# Refining a nanobody against Neorickettsia thioredoxin

The target is thioredoxin from Neorickettsia, a member of a widespread family of small redox proteins. The site considered here lies mostly in the C-terminal part of the chain, where strand, loop and helix residues form a surface of mixed charged and nonpolar character.

Target sequence: MDLITELKPTDRIALEDDQLSIVEFYLPTCKACNNFASTYEELAQENQEVKFYKMNVTSSKGESPSQTWKVRAVPTVAVFAGSVSPDNELARILGNKPKETIQRLLEEYKPS

Starting nanobody: EVQLVESGGGLVQAGGSLRLSCVASGIYVRGRAFAWYRQPPGNERDWVATIRAKGTEYADSVKGRFTVSRDNAKNTLYLQMNSLEPEDTATYYCWDILWEIWGQGTLVTVSS

Here is the predicted structure of the unmutated complex.
């Protein structure tokens, strides 16, 4: 877990434009999210030049993280180059997908 | 609020050229996947082209004649259309793949 950083739904991360980041949106009670955890950890180990985050999208009083980040299903992974903010999302993959599928997404956005 | 606004359509003679613009607001175009579609009069929308972070794809009917590009500073997508044919007559739409947002469209009419 050292390679994966938990974000609060209100966090906005400013990074260099060529820094690739990925965020997993999850719910603590989601079985598919729990089954995905080992895949995500492997991806983080194998792609240490990429910043890996996760975000609990549980709604709370006055806050709807799933609405802010447009999360319609969990787990969802989303890719950012530079700032990690809702208006700067580049792409996403919905559901518990194979490692290779997510790796291809990362390769599409890694700096050339 | 995310919006896409197309412009640059009009009447052009066969063999002519036209460049369409799609201005985005509420999202950045840099690195993000978009598509162009067209709807001929009385028909369904047909896929024309897709632009992704590392590549472009074109429908067979437009390959070699149409080019999709982006201007990140203006937050704008372009569709350059050369060697236009009457069969290219349609309303052209840009489409944000991630959020599935359509623009309002711009009409292109190609006369014989």
């Amino acid at each position: 877990m050292d390679l994966i950083t938990e974000l609060k739904p209100t966090d906005r991360i400013a990074l260099e434009d060529d820094q690739l980041s990925i965020v997993e949106f999850y719910l603590p009670t989601c079985k598919a999210c729990n089954n995905f955890a080992s895949t995500y950890e492997e991806l983080a180990q194998e792609n240490q030049e990429v910043k890996f985050y996760k975000m609990n999208v549980t709604s709370s009083k006055g806050e709807s993280p799933s609405q802010t980040w447009k999360v319609r299903a969990v787990p969802t992974v989303a890719v950012f180059a530079g700032s990690v903010s809702p208006d700067n999302e580049l792409a996403r993959i919905l559901g518990n997908k194979p490692k290779e599928t997510i790796q291809r997404l990362l390769e599409e956005y890694k700096p050339s | 609020e995310v919006q896409l606004v197309e412009s640059g359509g009009g009447l052009v003679q066969a063999g002519g050229s036209l460049r369409l613009s799609c201005v985005a607001s509420g999202i950045y175009v840099r690195g993000r996947a978009f598509a162009w579609y067209r709807q001929p009069p009385g028909n369904e929308r047909d896929w024309v082209a897709t632009i992704r972070a590392k590549g472009t794809e074109y429908a067979d009917s437009v390959k070699g004649r149409f080019t999709v590009s982006r201007d990140n500073a203006k937050n704008t997508l372009y569709l350059q259309m050369n060697s236009l044919e009457p069969e290219d007559t349609a309303t052209y739409y840009c489409w944000d793949i991630l959020w599935e947002i359509w623009g309002q469209g711009t009409l292109v009419t190609v006369s014989s």

Nothing here has been tested at the bench: the structures and all changes in binding are computed predictions. Residues are numbered sequentially along each chain, without an antibody numbering scheme.

Each mutant is built on the best design so far, called the reference, and compared with it. All replacements are in the nanobody's binding loops, CDR1 to CDR3, and target residues are always labelled as such. The first reference is the starting nanobody, which cannot be placed on the target with confidence.

## 1. R52L

The R52L mutant's predicted grip on the target is looser than before. This CDR2 replacement trades a positive charge for a hydrophobic side chain. Neither design has a reliable binding position, so contacts cannot explain the loss, and R52 stays.

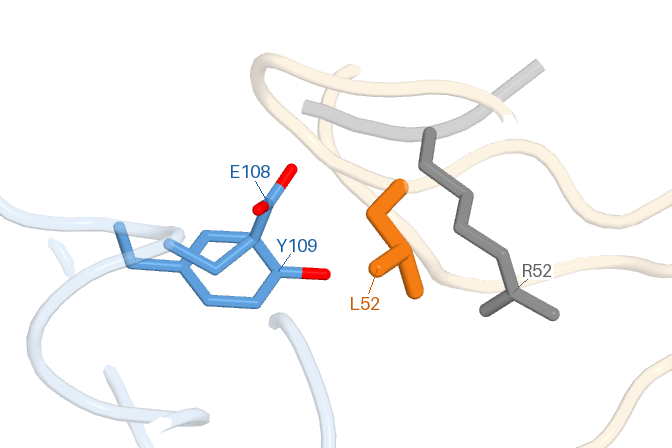
R52L beside target E108 and Y109, with the old side chain in gray, the new one in orange and target residues in blue. The close-ups each come from a single predicted structure, whose polar contacts are dashed; the text follows the consensus of the predictions, so the two can differ.

## 2. Y28N

The complex bearing Y28N is predicted to be far tighter than with the reference. The nanobody now takes up a defined position, in which N28 in CDR1 makes a backbone-to-backbone hydrogen bond with target D87 and also hydrogen bonds to target N88. A small amide probably fits against this polar loop more easily than a bulky ring does. This mutant becomes the reference.

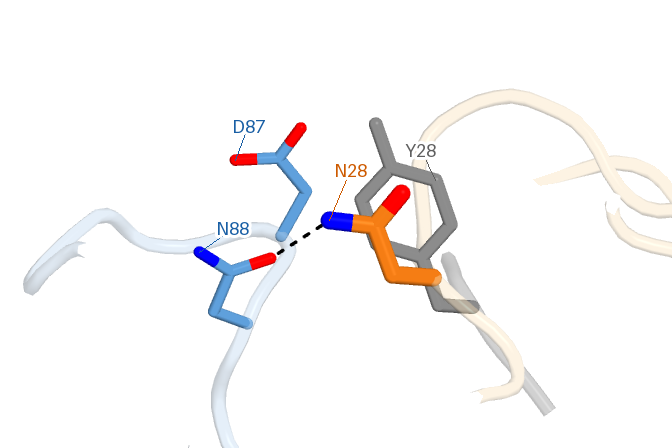
Y28N with target D87 and N88.

## 3. N28G+R32Y

N28G+R32Y is predicted to be a far worse binder. In the reference, N28 bonds to target D87 and N88, while R32, also in CDR1, hydrogen bonds to the backbone of target E89. The mutant has no dependable placement. Glycine removes the amide and tyrosine removes the charge, and this pair alone cannot show how much each matters.

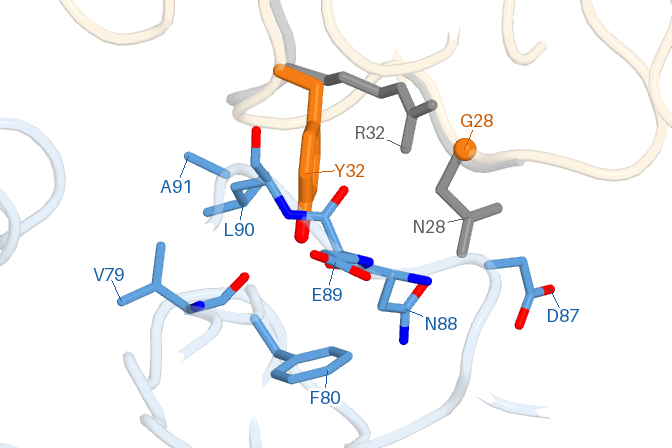
N28G+R32Y laid onto the reference pose, with target D87, N88, E89 and L90.

## 4. R30K

With R30K, the modelled grip is looser than before. R30 in CDR1 forms a salt bridge with target D17, and lysine forms one too, so the contacts do not explain the difference. Arginine's broad guanidinium group may offer better bonding geometry than lysine's amine.

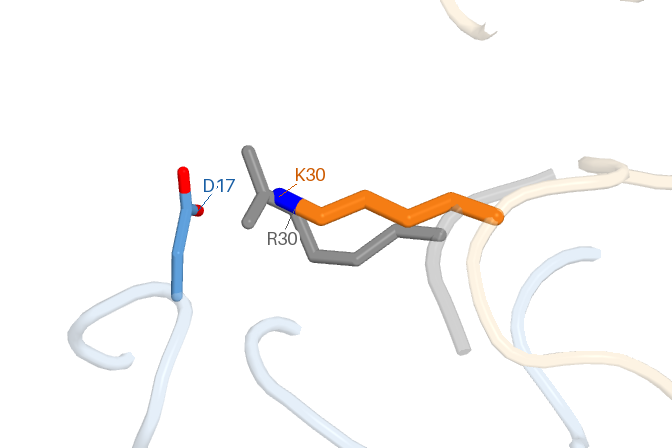
R30K with target D17.

## 5. G31S

The complex bearing G31S is expected to be about as tight as the reference. G31 in CDR1 only grazes target L90 and Y109, whereas serine rests against target L90. A small polar group probably gains little from meeting a hydrocarbon side chain, and glycine is kept.

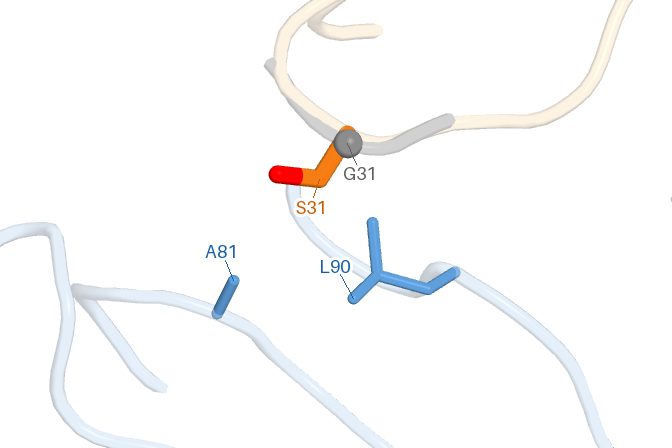
G31S with target A81 and L90.

## 6. R32T

The prediction marks R32T as a much poorer binder. R32 donates a hydrogen bond to the backbone of target E89, and with threonine the nanobody no longer settles in a clear position. The short, branched side chain probably cannot cover the distance that arginine spans.

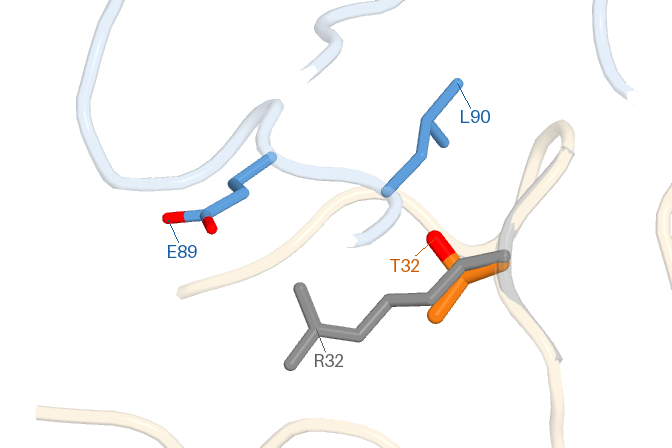
R32T laid onto the reference pose, with target E89 and L90.

## 7. G31N

The G31N mutant's computed grip is about the same as before. Like serine, asparagine turns glycine's glancing contact with target L90 into packing. Again a polar side chain seems to be tolerated without adding much, and the reference is unchanged.

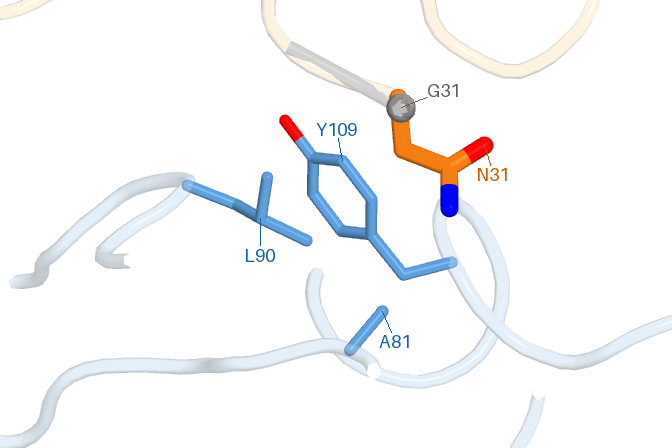
G31N with target A81, L90 and Y109.

## 8. R32K

The complex bearing R32K is predicted to be far looser than with the reference. Lysine preserves the positive charge, yet the binding position becomes uncertain. This suggests that the bond to the backbone of target E89 depends on arginine's reach or on its flat array of hydrogen-bond donors.

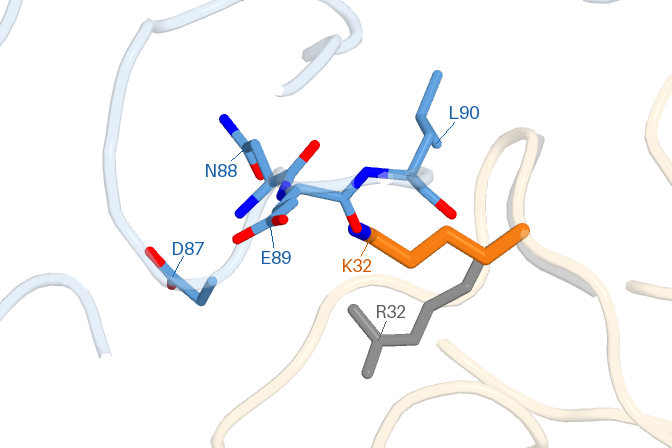
R32K laid onto the reference pose, with target D87, N88, E89 and L90.

## 9. L98H

L98H is expected to bind far worse. L98 in CDR3 lies against target E89 and A91, while the histidine mutant has no well-defined fit. Leucine can pack on an alanine methyl group and the carbon stem of a glutamate, a surface that probably suits a rigid, polar ring less well.

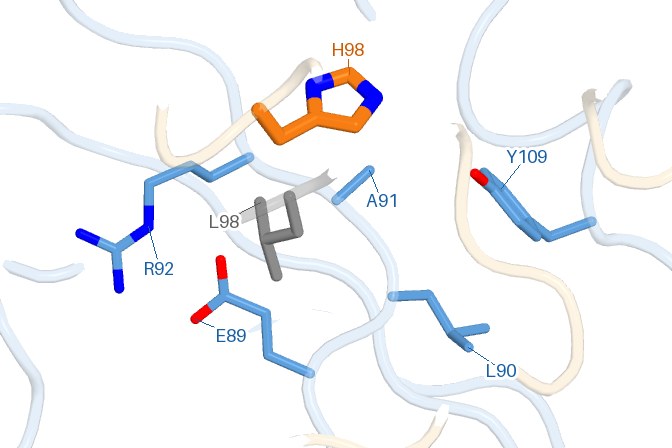
L98H with target E89, L90, A91 and R92.

## 10. I27K+W99D

The predicted grip of I27K+W99D is far looser than before. In the reference, I27 in CDR1 merely brushes target D87, while W99 in CDR3 packs against target K70 and R92. The mutant cannot be placed reliably. Losing the tryptophan is the more plausible cause, although the effect of I27K is not isolated.

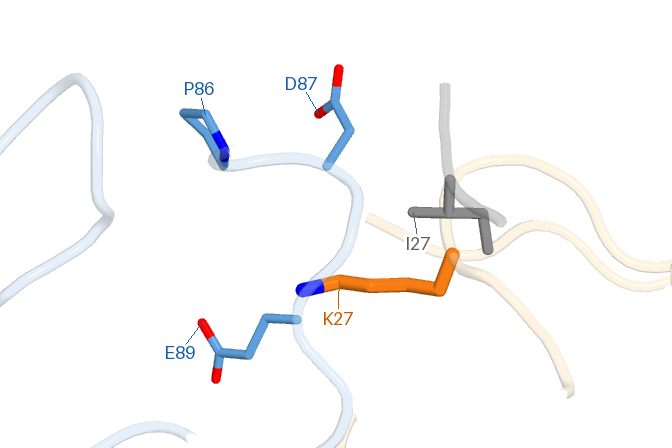
The I27K replacement with target P86, D87 and E89.

## 11. N28Q+L98R

With N28Q+L98R, the modelled complex is much looser than the reference, and its arrangement is unresolved. Glutamine lengthens the residue that bonds to target D87 and N88. Arginine brings a charge to where leucine packs against target E89 and A91, near the like-charged target R92. Either replacement, or both, could be responsible.

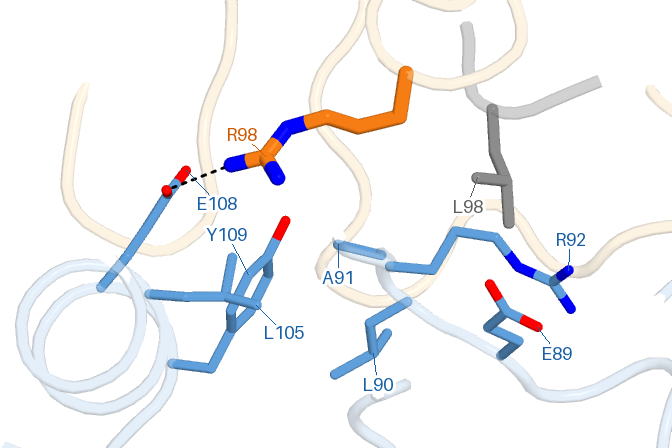
The L98R replacement with target E89, A91 and R92 among its surroundings.

## 12. R30S

R30S comes out as a far worse binder in the prediction. Serine is short and uncharged, so it cannot reproduce the salt bridge to target D17, and no convincing binding position emerges. The milder loss with lysine suggests that a long, positive side chain helps anchor CDR1.

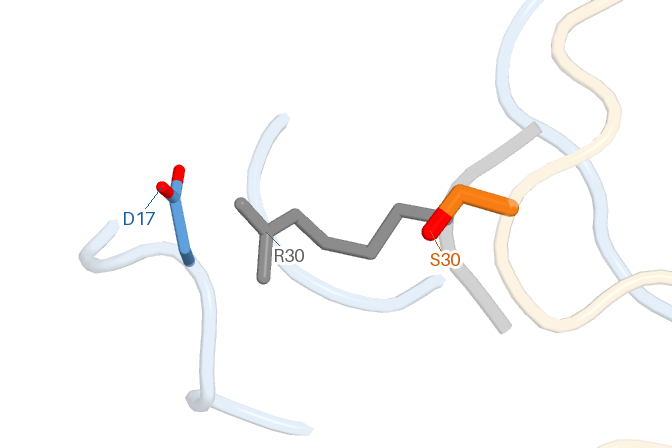
R30S with target D17.

## 13. W99E

The W99E mutant's expected grip is far looser than before. The packing of tryptophan against target K70 and R92 gives way to an uncertain placement. An acid might look like a natural partner for these basic residues, but their long side chains also offer a packing surface, which a broad ring appears to use better.

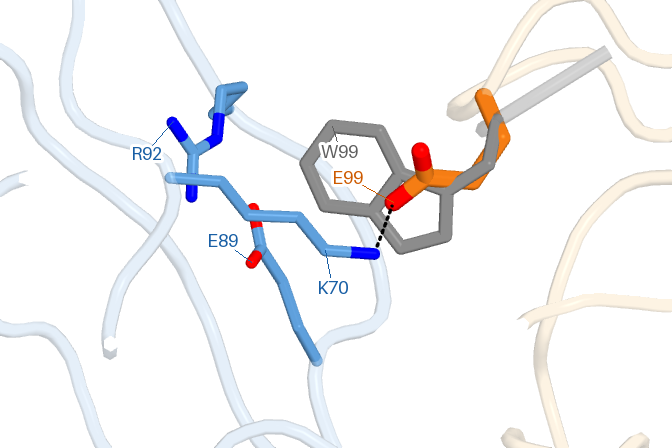
W99E with target K70, E89 and R92.

## 14. N28K+R32G

The complex bearing N28K+R32G is computed to be far looser than with the reference. The replacements remove the residues that bond to target D87, N88 and E89, and the nanobody loses its defined position. Other losses of R32 are damaging on their own, so this result says little about lysine at position 28.

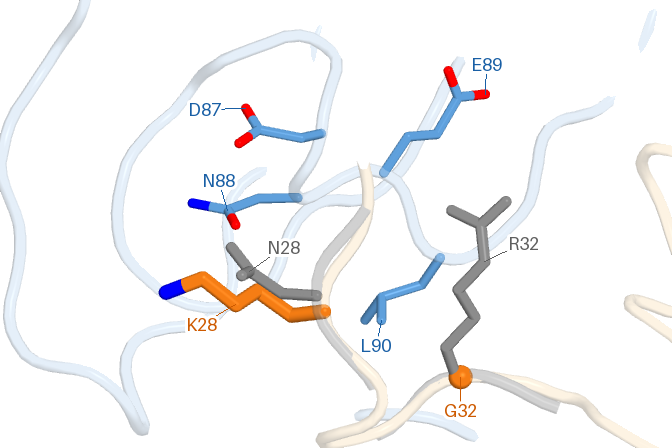
N28K+R32G laid onto the reference pose, with target D87, N88, E89 and L90.

## 15. R30M

R30M is predicted to bind much more weakly. Methionine keeps much of arginine's length but cannot form the salt bridge with target D17, and the mutant finds no clear position. Length without charge or hydrogen-bond donors appears insufficient.

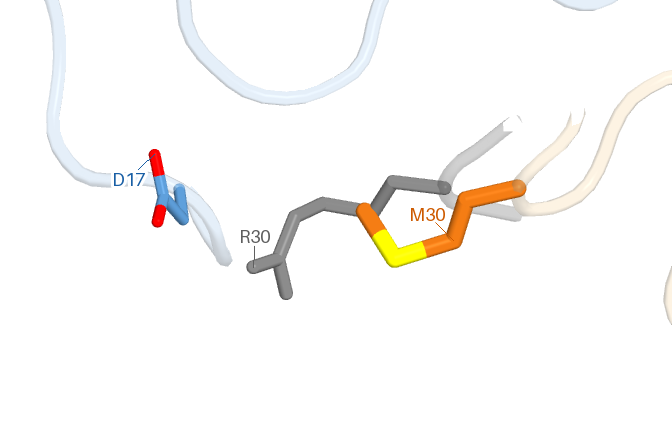
R30M with target D17.

## 16. G31V

The G31V mutant's predicted grip is tighter than before. Where glycine only skims target L90 and Y109, valine packs against both, and the neighbouring binder residue R30 gains a hydrogen bond to the backbone of target D17. Since serine and asparagine also reach target L90 without benefit, valine's nonpolar character probably matters. The reference now carries Y28N+G31V.

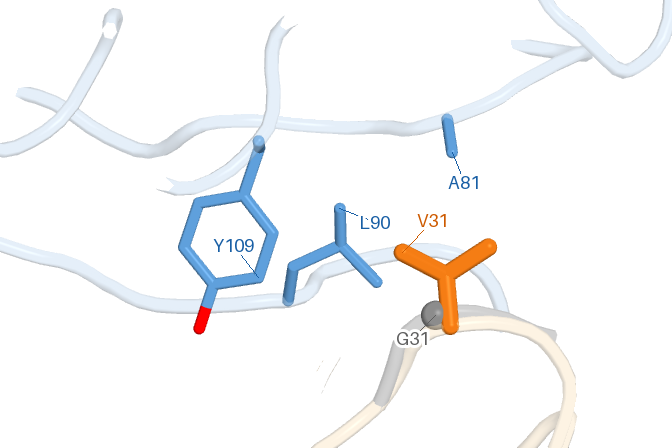
G31V with target A81, L90 and Y109.

## 17. W99Y

The complex bearing W99Y is expected to be far looser than the new reference. Tyrosine still lies against target K70 and adds a hydrogen bond to target E89, but it loses the packing on target R92. The new bond apparently cannot make up for the wider surface of tryptophan's fused rings.

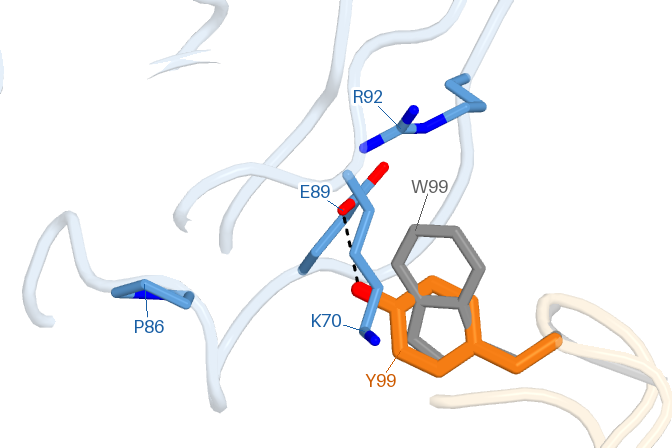
W99Y with target K70, E89 and R92.

## 18. R32Y

On its own, R32Y is modelled as a far worse binder. Without the arginine that bonds to the backbone of target E89, the placement is again unreliable. Tyrosine joins threonine and lysine in suggesting that neither a hydroxyl group, bulk nor charge alone substitutes for arginine here.

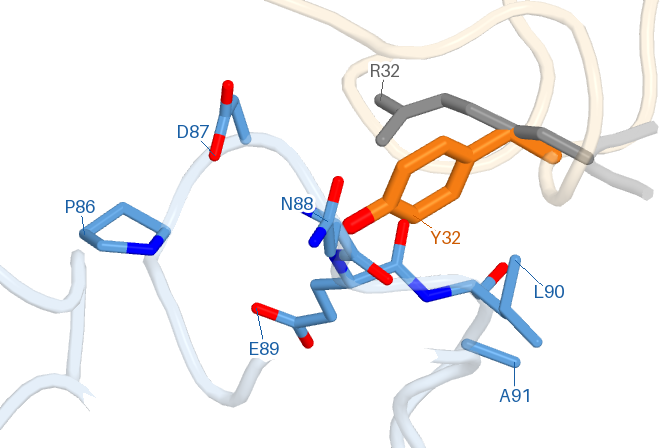
R32Y laid onto the reference pose, with target D87, N88, E89 and L90.

## 19. V31L+I97F

The computed grip of V31L+I97F is tighter than before. L31 packs against target L90 but gives up valine's contact with target Y109. Position 97 in CDR3 makes no lasting target contact as either isoleucine or phenylalanine, while the adjacent L98 gains packing against target R92. Leucine may fit its patch better, or phenylalanine may adjust CDR3 indirectly, so neither can take the credit alone. Both are carried forward.

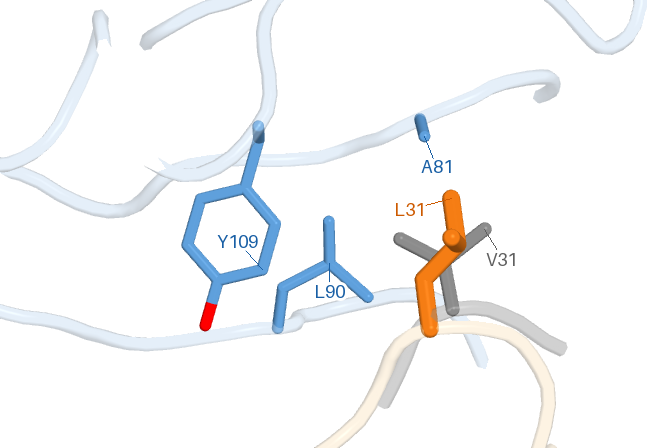
The V31L replacement with target A81, L90 and Y109.

## What the target wants from a binder

The best design overall carries Y28N+G31L+I97F. It is predicted to bind far better than the starting nanobody, with a confidently modelled interface.

Final nanobody: EVQLVESGGGLVQAGGSLRLSCVASGINVRLRAFAWYRQPPGNERDWVATIRAKGTEYADSVKGRFTVSRDNAKNTLYLQMNSLEPEDTATYYCWDFLWEIWGQGTLVTVSS

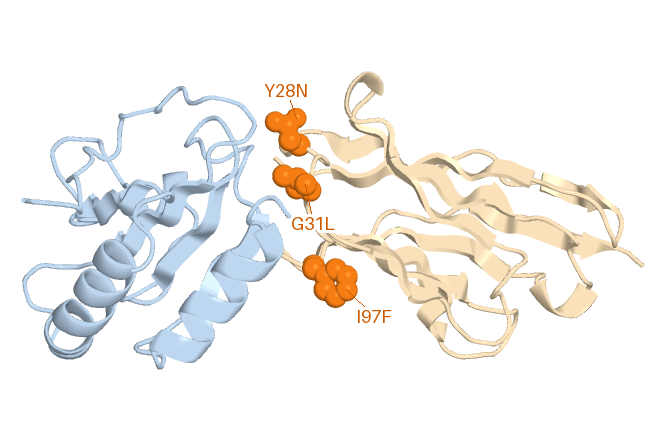
The whole final complex, with the target in pale blue, the binder in pale orange and the side chains changed by Y28N+G31L+I97F as orange spheres.

In CDR1, the predictions favor specific hydrogen bonding around a hydrophobic contact. Asparagine at position 28 meets target D87 and N88, and arginine at 32 reaches the backbone of target E89. Arginine is also preferred at 30: it forms a salt bridge with target D17 in earlier models, and in the final one it packs against that residue and bonds to the backbones of target D17 and A81. Position 31 does best with an aliphatic side chain against target L90, either valine or, alongside F97, leucine.

In CDR3, the predictions favor leucine at 98, against target E89, A91 and R92, and tryptophan at 99, across target K70 and R92. CDR2 completes the interface, with A53 against target Y109 and K54 packing on target E108 while bonding to the backbones of target E107 and K110. Positions 53 and 54 are never varied, so their preferences remain unknown.

The predictions argue against replacing R30 or R32, even with lysine, against a polar side chain at 98, and against an acid or a smaller ring at 99. On this surface, they favor side chains whose shape and hydrogen-bonding groups fit over those that only supply a complementary charge.